# Mutating a nanobody against a Listeria acetyltransferase

The target was a GNAT-family acetyltransferase from Listeria grayi, possibly a single domain of the protein. All structures and outcomes below are a model's predictions, plausible but not checked by experiment.

Target sequence: MEFREAANKIYVVNDSGETIGTASLSFPKPDIFTIDSVVVVEAARGRGLAAKLVELSVIRAIREEKKIVPVCSYAVAQFEKRTDYQLVEAAHL

Starting nanobody: QVQLQESGGGLVQAGGSLRLSCAASGNTFSIKAYGWYRQAPGKEREFVAAILREGVTAYADSVKGRFTISRDNAKNTVYLQMNSLKPEDTAVYYCASNVRDYWGQGTQVTVSS

Predicted starting complex, target first:
């Protein structure tokens, strides 16, 4: 199982190379991105993959010196739960 | 407020290692993240590494696999272990808290070829 990063998403593949989870991102400004959705296939749920995808999005924001607007409800809940993630949170665009 | 004090910089040959330390004092309960940044002459200060309070780490692409950030909560100290050093790592290294909120004075790292 391997996590990968692309321009507009962070995703996880199983050992067969099939995508089993995706955090979709948008970059409306140079210094801000949004987490638009976090989806994990039903068979892979309950393994903490959605939380890890949000964590990797936060790591990306710190590395790229950007802020995040959490848009989807799962991301919003993770930012409410993890006060350290709020260091990279922007309220709105 | 928060005070940060770096130590451990110096002169090292390419391929060598150094370990930087950053001791925090003051209102350390307010610190949710530590970071290392660096500034080479004539360049802007750039991100190197960060560690969040819950232990999540982040690295710049240029140092990933060579540098390791860690912390000792009992000592209010964060470390940067720098291995396989290159001349392009030459810079003043700064410790920061909460993503650029408070800064240390910096410590010079010089990597000779």
């Amino acid at each position: 199982m391997e996590f990968r990063e692309a321009a507009n998403k962070i995703y996880v593949v199983n050992d067969s190379g099939e995508t089993i989870g995706t955090a979709s991102l948008s970059f409306p400004k140079p210094d801000i991105f949004t987490i638009d959705s976090v989806v994990v296939v039903e068979a892979a749920r309950g393994r903490g993959l959605a939380a890890k995808l949000v964590e990797l999005s936060v790591i990306r924001a710190i590395r790229e010196e950007k802020k995040i607007v959490p848009v989807c409800s799962y991301a919003v809940a993770q930012f409410e739960k993890r006060t350290d993630y709020q260091l990279v949170e922007a309220a709105h665009l | 407020q928060v005070q940060l004090q770096e130590s451990g910089g110096g002169l090292v040959q390419a391929g060598g290692s150094l370990r930087l330390s950053c001791a925090a004092s003051g209102n350390t309960f307010s610190i949710k993240a530590y970071g290392w940044y660096r500034q080479a002459p004539g360049k802007e200060r750039e991100f190197v590494a960060a560690i969040l309070r819950e232990g999540v780490t982040a690295y710049a692409d240029s140092v990933k696999g060579r540098f390791t950030i860690s912390r000792d909560n009992a000592k209010n100290t964060v470390y940067l272990q720098m291995n396989s050093l290159k001349p392009e790592d030459t810079a003043v290294y700064y410790c920061a808290s909460n993503v650029r909120d408070y800064w240390g004075q910096g410590t010079q790292v010089t990597v000779s070829s």

The site was mostly helical, with the target's hydrophobic V58, I59, I62, L87 and V88 alongside charged E55, R63 and D84. Loops contributed E65, R82 and T83, and a strand K67. Numbering is sequential along each chain, not by an antibody scheme. Every mutation was made in the nanobody, on the incumbent, meaning the best design so far.

## 1. A33F and E54Y

A33 in CDR1 grazed target L87, while E54 in CDR2 lay against target R82 and D84, with a backbone hydrogen bond to D84. The predicted effect was strongly negative. F33 reached target I62 and L87, and Y54 hydrogen-bonded to target T83, but the backbone bond disappeared. Neither ring could be blamed separately.

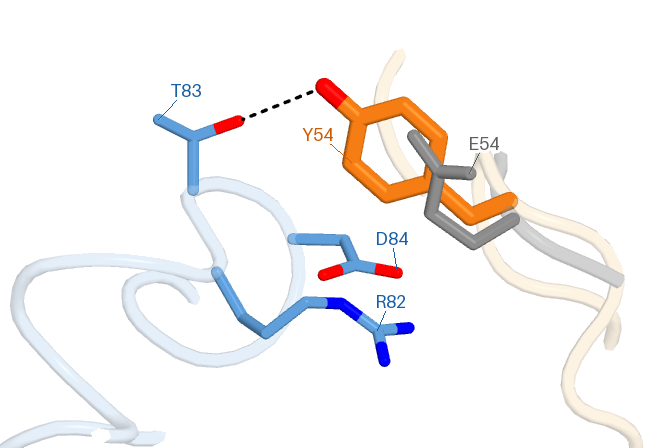
E54Y beside target R82, T83 and D84, with the old side chain gray, the new one orange and target residues blue. Each close-up shows one of several predicted models, with close polar atoms joined by dashes; the text goes by what most predictions agree on, which may be fewer bonds.

## 2. V56T

V56 in CDR2 rested on target E55 and I59. Predicted affinity rose, and this design became the incumbent. Threonine kept that packing and added hydrogen bonds to target E55 and R82. It probably suited this partly polar spot by offering a hydroxyl on a valine-sized frame.

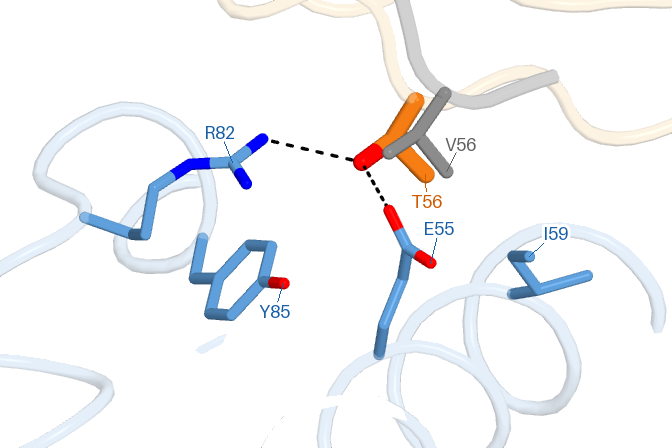
V56T with target E55, I59, R82 and Y85.

## 3. T56R

Arginine replaced the threonine that bonded to target E55 and R82 and touched I59. The design was far less likely to bind, by the model, which could not place it reliably. Arginine might have paired with target E55, but was probably too long for the space.

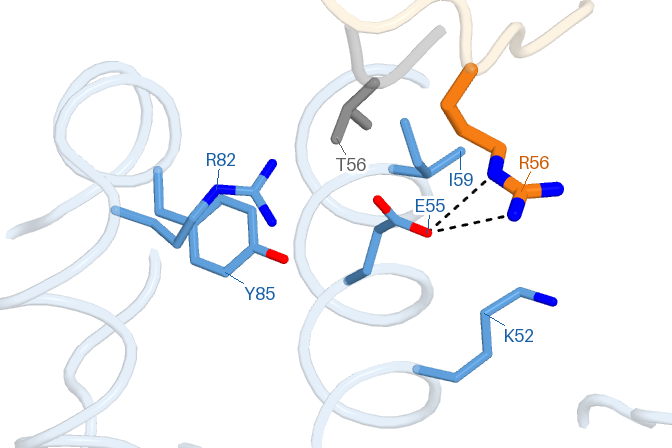
T56R with target K52, E55, I59 and R82.

## 4. K32R and Y59T

K32 in CDR1 lay along target D84 and L87, and Y59 in CDR2 brushed target R63. The pair was predicted to be very harmful. No dependable complex emerged, although the positive charge at 32 was preserved, and the cause remained unclear.

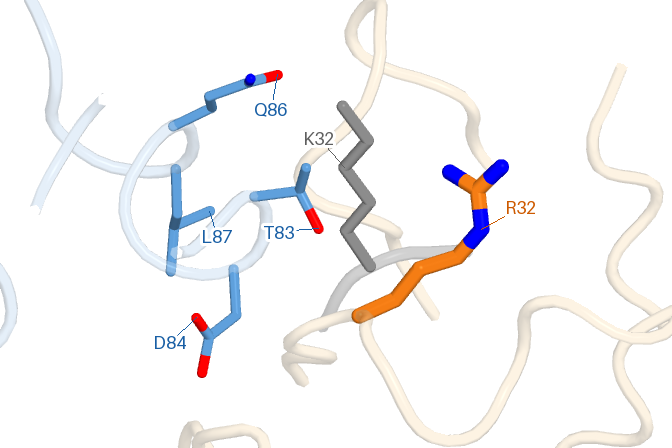
K32R with target T83, D84, Q86 and L87.

## 5. E54D and T56W

Both mutations were in CDR2, where E54 met target R82 and D84, and T56 met target E55, I59 and R82. Predicted affinity fell sharply, and the binding position became uncertain. Tryptophan may have overfilled position 56, though the shorter acid at 54 could also have contributed.

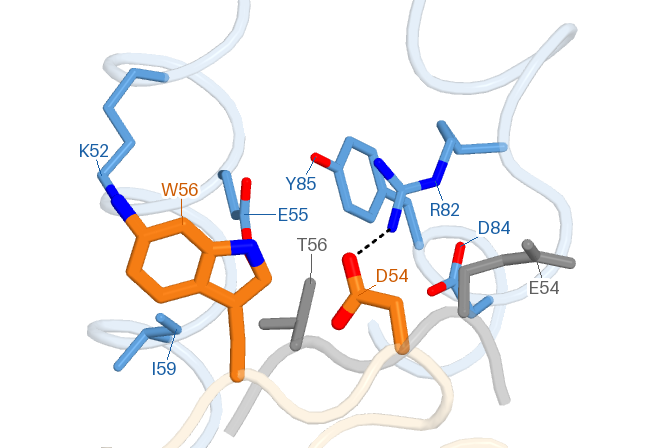
T56W and E54D with target E55, I59, R82 and D84.

## 6. K32Y and A50S

K32 contacted target D84 and L87, while A50 in CDR2 only skimmed target I62. The predicted effect was heavily negative. The nanobody shifted, leaving Y32 with only glancing contacts and pulling its L52 off target I62, D84 and Y85. S50 settled against target I62, and the binder's I31 and Y37 formed new hydrogen bonds, but these apparently did not compensate.

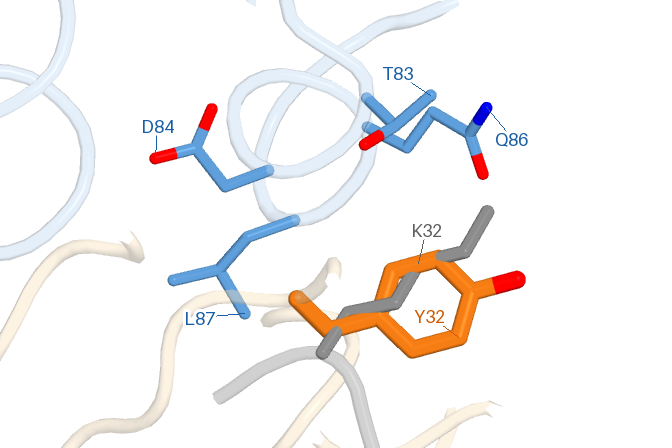
K32Y with target T83, D84, Q86 and L87.

## 7. A50E and R100Q

A50 sat at the edge of target I62, and R100 in CDR3 formed a salt bridge with target E65. By the model, binding became much less likely, with no trustworthy arrangement found. Placing a charge beside an isoleucine and removing the salt bridge were both plausible causes.

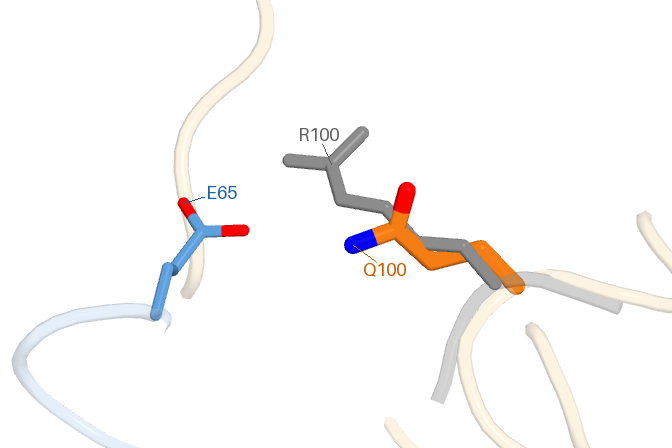
R100Q overlaid on the incumbent's pose, with target E65.

## 8. L52T and N98L

L52 in CDR2 nestled against target I62, D84 and Y85, and N98 in CDR3 touched target L87. These mutations were predicted to do severe harm, and the complex was left unresolved. Threonine may have supplied too little hydrophobic surface at 52, but its effect was not isolated.

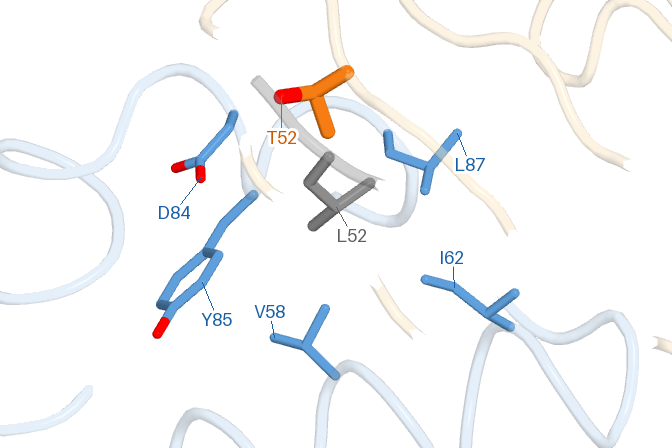
L52T with target I62, D84, Y85 and L87.

## 9. K32L

Leucine replaced the lysine lying against target D84 and L87. Predicted affinity dropped steeply. L32 hardly reached target D84, the nanobody moved, and its L52 again lost its packing. Lysine's long, positively tipped chain may have helped hold the binder in place beside the acidic D84.

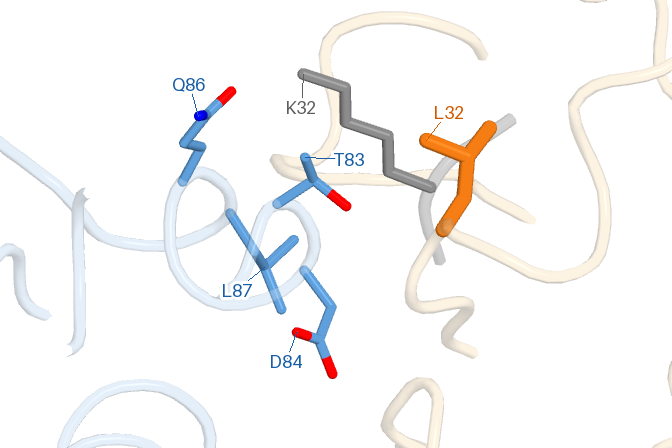
K32L with target T83, D84, Q86 and L87.

## 10. A33L and V99L

A33 in CDR1 and V99 in CDR3 each made only faint contact with target L87. The predicted effect was positive, and both leucines were carried forward. Each packed against target I62 and L87, probably covering this hydrophobic patch more fully, though their shares could not be separated. The gain came despite lost hydrogen bonds from the binder's E54 to target D84 and from its T56 to target R82.

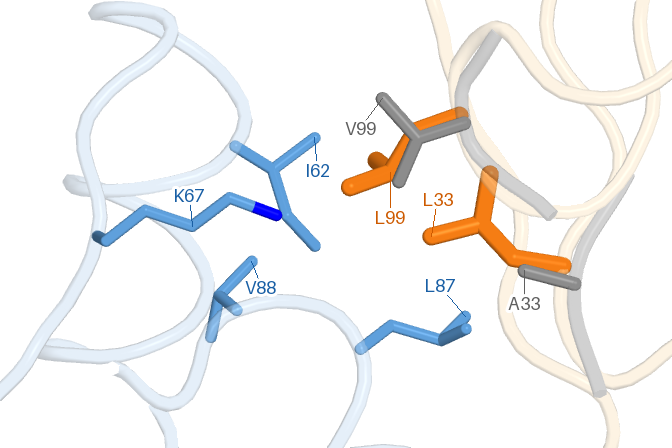
V99L and A33L with target I62, K67, L87 and V88.

## 11. K32F and L99Y

K32 now touched target T83, D84 and L87, and L99 covered target I62 and L87. The design was much less likely to bind, according to the model. F32 kept the lysine's partners. Y99 left target L87 for E65, K67 and V88, still touching I62 and hydrogen-bonding to the backbone of target A61 and K66. The contacts offered no clear explanation, although the lost charge or lost L87 packing may have mattered.

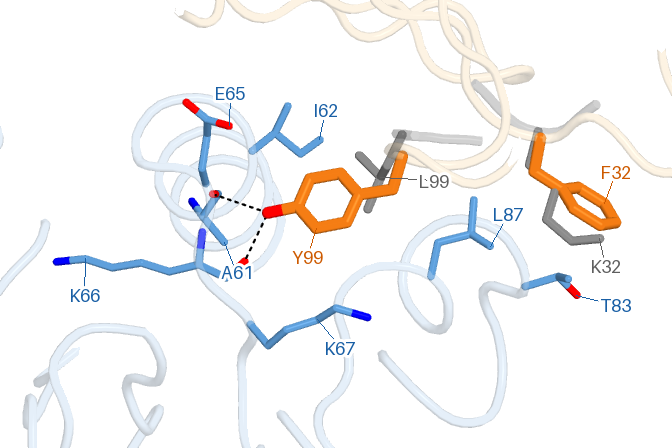
L99Y and K32F with target A61, I62, K66, T83 and L87.

## 12. N98M

Methionine replaced the CDR3 asparagine next to target L87. This was predicted to be highly harmful, and the model found no convincing fit. A hydrophobic neighbor evidently did not guarantee a gain from a hydrophobic side chain. Asparagine may instead have supported the loop's shape.

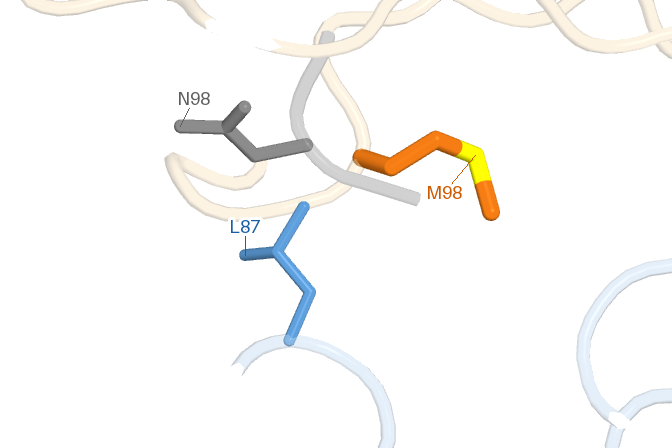
N98M overlaid on the incumbent's pose, with target L87.

## 13. T57F and L99W

T57 in CDR2 was in marginal contact with target I59, while L99 leaned on target I62 and L87. Predicted affinity fell a long way. F57 got no better purchase, and W99 kept target L87 but traded I62 for E65. Like tyrosine, tryptophan failed to span both hydrophobic residues, which may explain part of the loss.

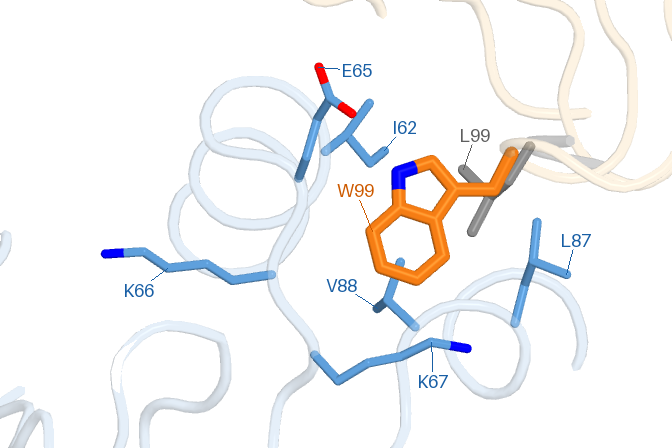
L99W with target I62, E65, K67 and L87.

## 14. L52F and A58V

In the incumbent's CDR2, L52 touched target D84 and Y85, and A58 touched target I62. The pair was predicted to be helpful, and this design took over as incumbent. F52 lay against target I62 and D84, while V58 reached target I59, I62 and R63. Fuller hydrophobic packing from the two together probably outweighed the binder's T56 leaving target E55 and its L33 leaving target I62.

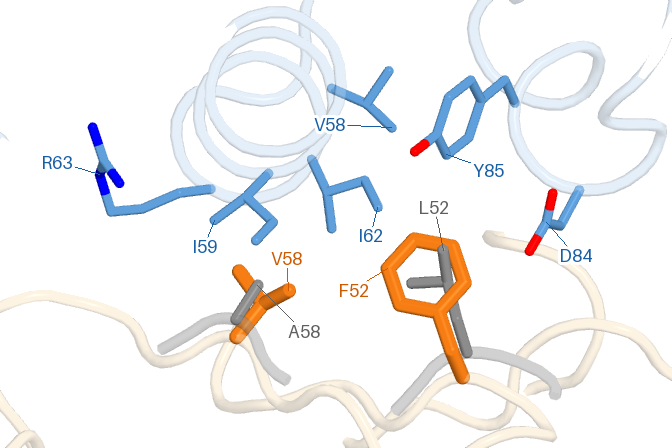
L52F and A58V with target I59, I62, R63 and D84.

## 15. T56H and Y59K

T56 by now contacted only target I59, and Y59 still brushed target R63. The predicted effect was severely negative, with no reliable placement. Histidine fitted the pattern of large residues faring poorly at 56, though the lysine's role was unknown.

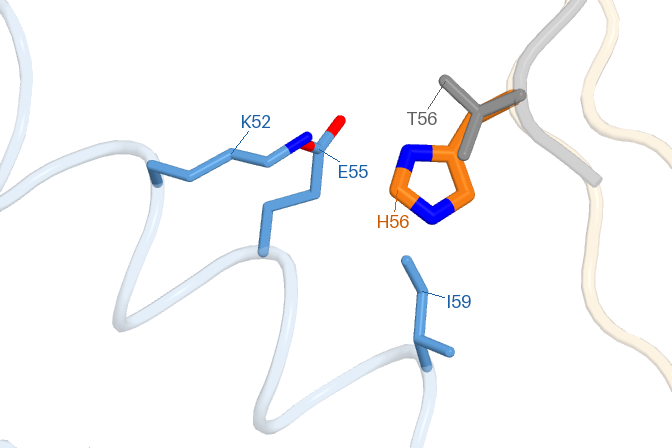
T56H overlaid on the incumbent's pose, with target K52, E55 and I59.

## 16. K32T and A50I

K32 rested against target T83 and D84, and A50 just reached target I62. The model judged binding far less likely and could not settle on a complex. Loss of the lysine or crowding by isoleucine could each have been responsible.

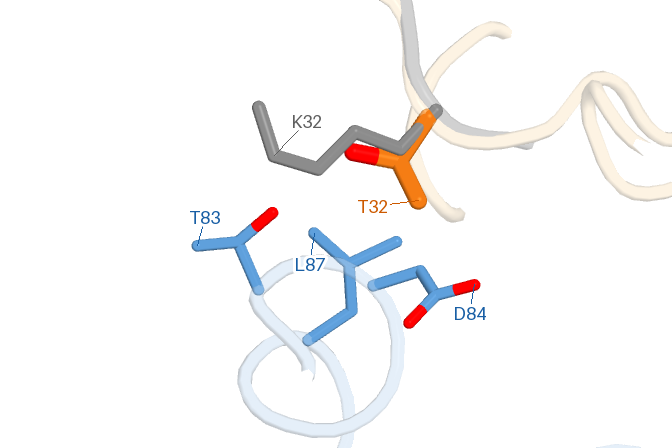
K32T overlaid on the incumbent's pose, with target T83, D84 and L87.

## 17. Y59R

Arginine replaced the tyrosine on the fringe of target R63. The mutation was predicted to be harmless but no real gain, so the incumbent stayed. R59 remained just as peripheral, which probably explained the tolerance. This hinted that the partner mutations drove the losses in designs 4 and 15.

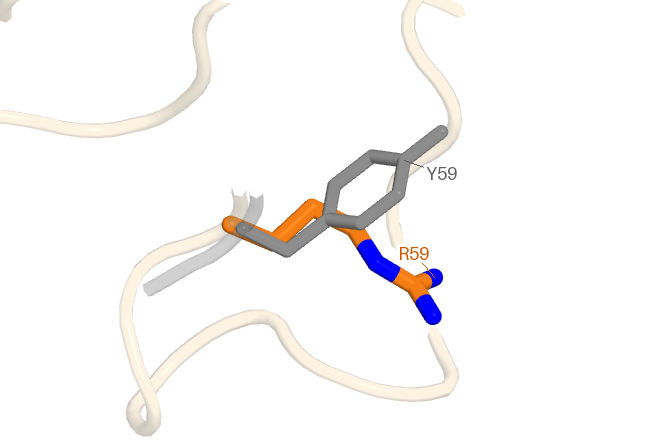
Y59R, with no target residue near enough to be drawn.

## 18. E54P and N98E

E54 sat near the like charges of target E55 and D84, and N98 touched target L87. Predicted affinity fell substantially. P54 made no lasting contact, E98 stayed against target L87, and the binder's R53 paired with target E55 while approaching the positive R82. Any relief of repulsion may have been offset by proline constraining CDR2 or by the loss of N98.

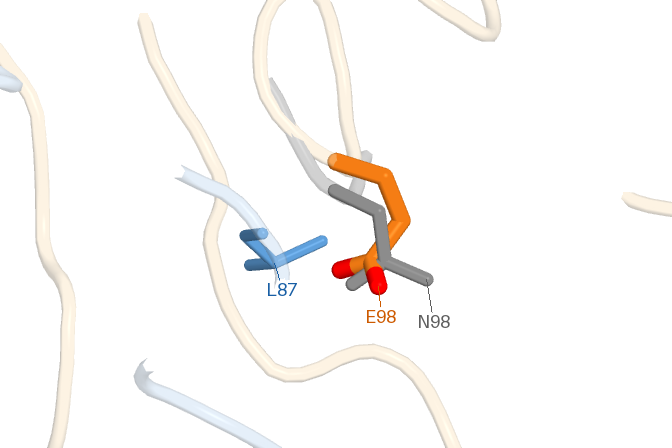
N98E with target L87.

## What the target wants

The best design overall was design 14, carrying A33L, L52F, V56T, A58V and V99L. It was far more likely to bind than the starting nanobody, by the model, and its interface was predicted with confidence.

Final nanobody: QVQLQESGGGLVQAGGSLRLSCAASGNTFSIKLYGWYRQAPGKEREFVAAIFREGTTVYADSVKGRFTISRDNAKNTVYLQMNSLKPEDTAVYYCASNLRDYWGQGTQVTVSS

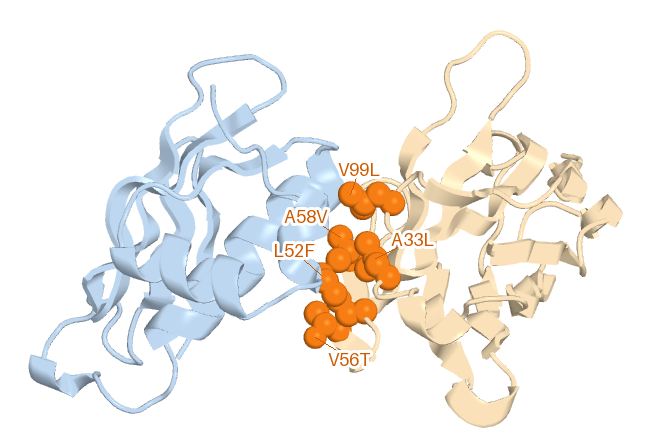
The whole final complex, with the target pale blue, the nanobody pale orange and side chains that differ from the start as orange spheres.

The predictions favored hydrophobic coverage of target I59, I62 and L87. The binder supplied it with leucines at 33 and 99, phenylalanine at 52, valine at 58 and the framework's F47, although the four new residues were only tested in pairs. Around that core, the model favored lysine at 32 beside target D84, a small threonine at 56 and asparagine at 98. R100 retained its salt bridge with target E65, while position 59 tolerated arginine.

The clearest things to avoid, on these predictions, were leucine at 32, arginine at 56 and methionine at 98, each very harmful alone. Every other replacement of K32 or N98 also fared badly, as did rings at 33, 56 or 99 and changes to A50 or E54, but always alongside a second mutation. Extra hydrogen bonds were no guarantee of higher predicted affinity, and the gains came mainly with closer hydrophobic packing.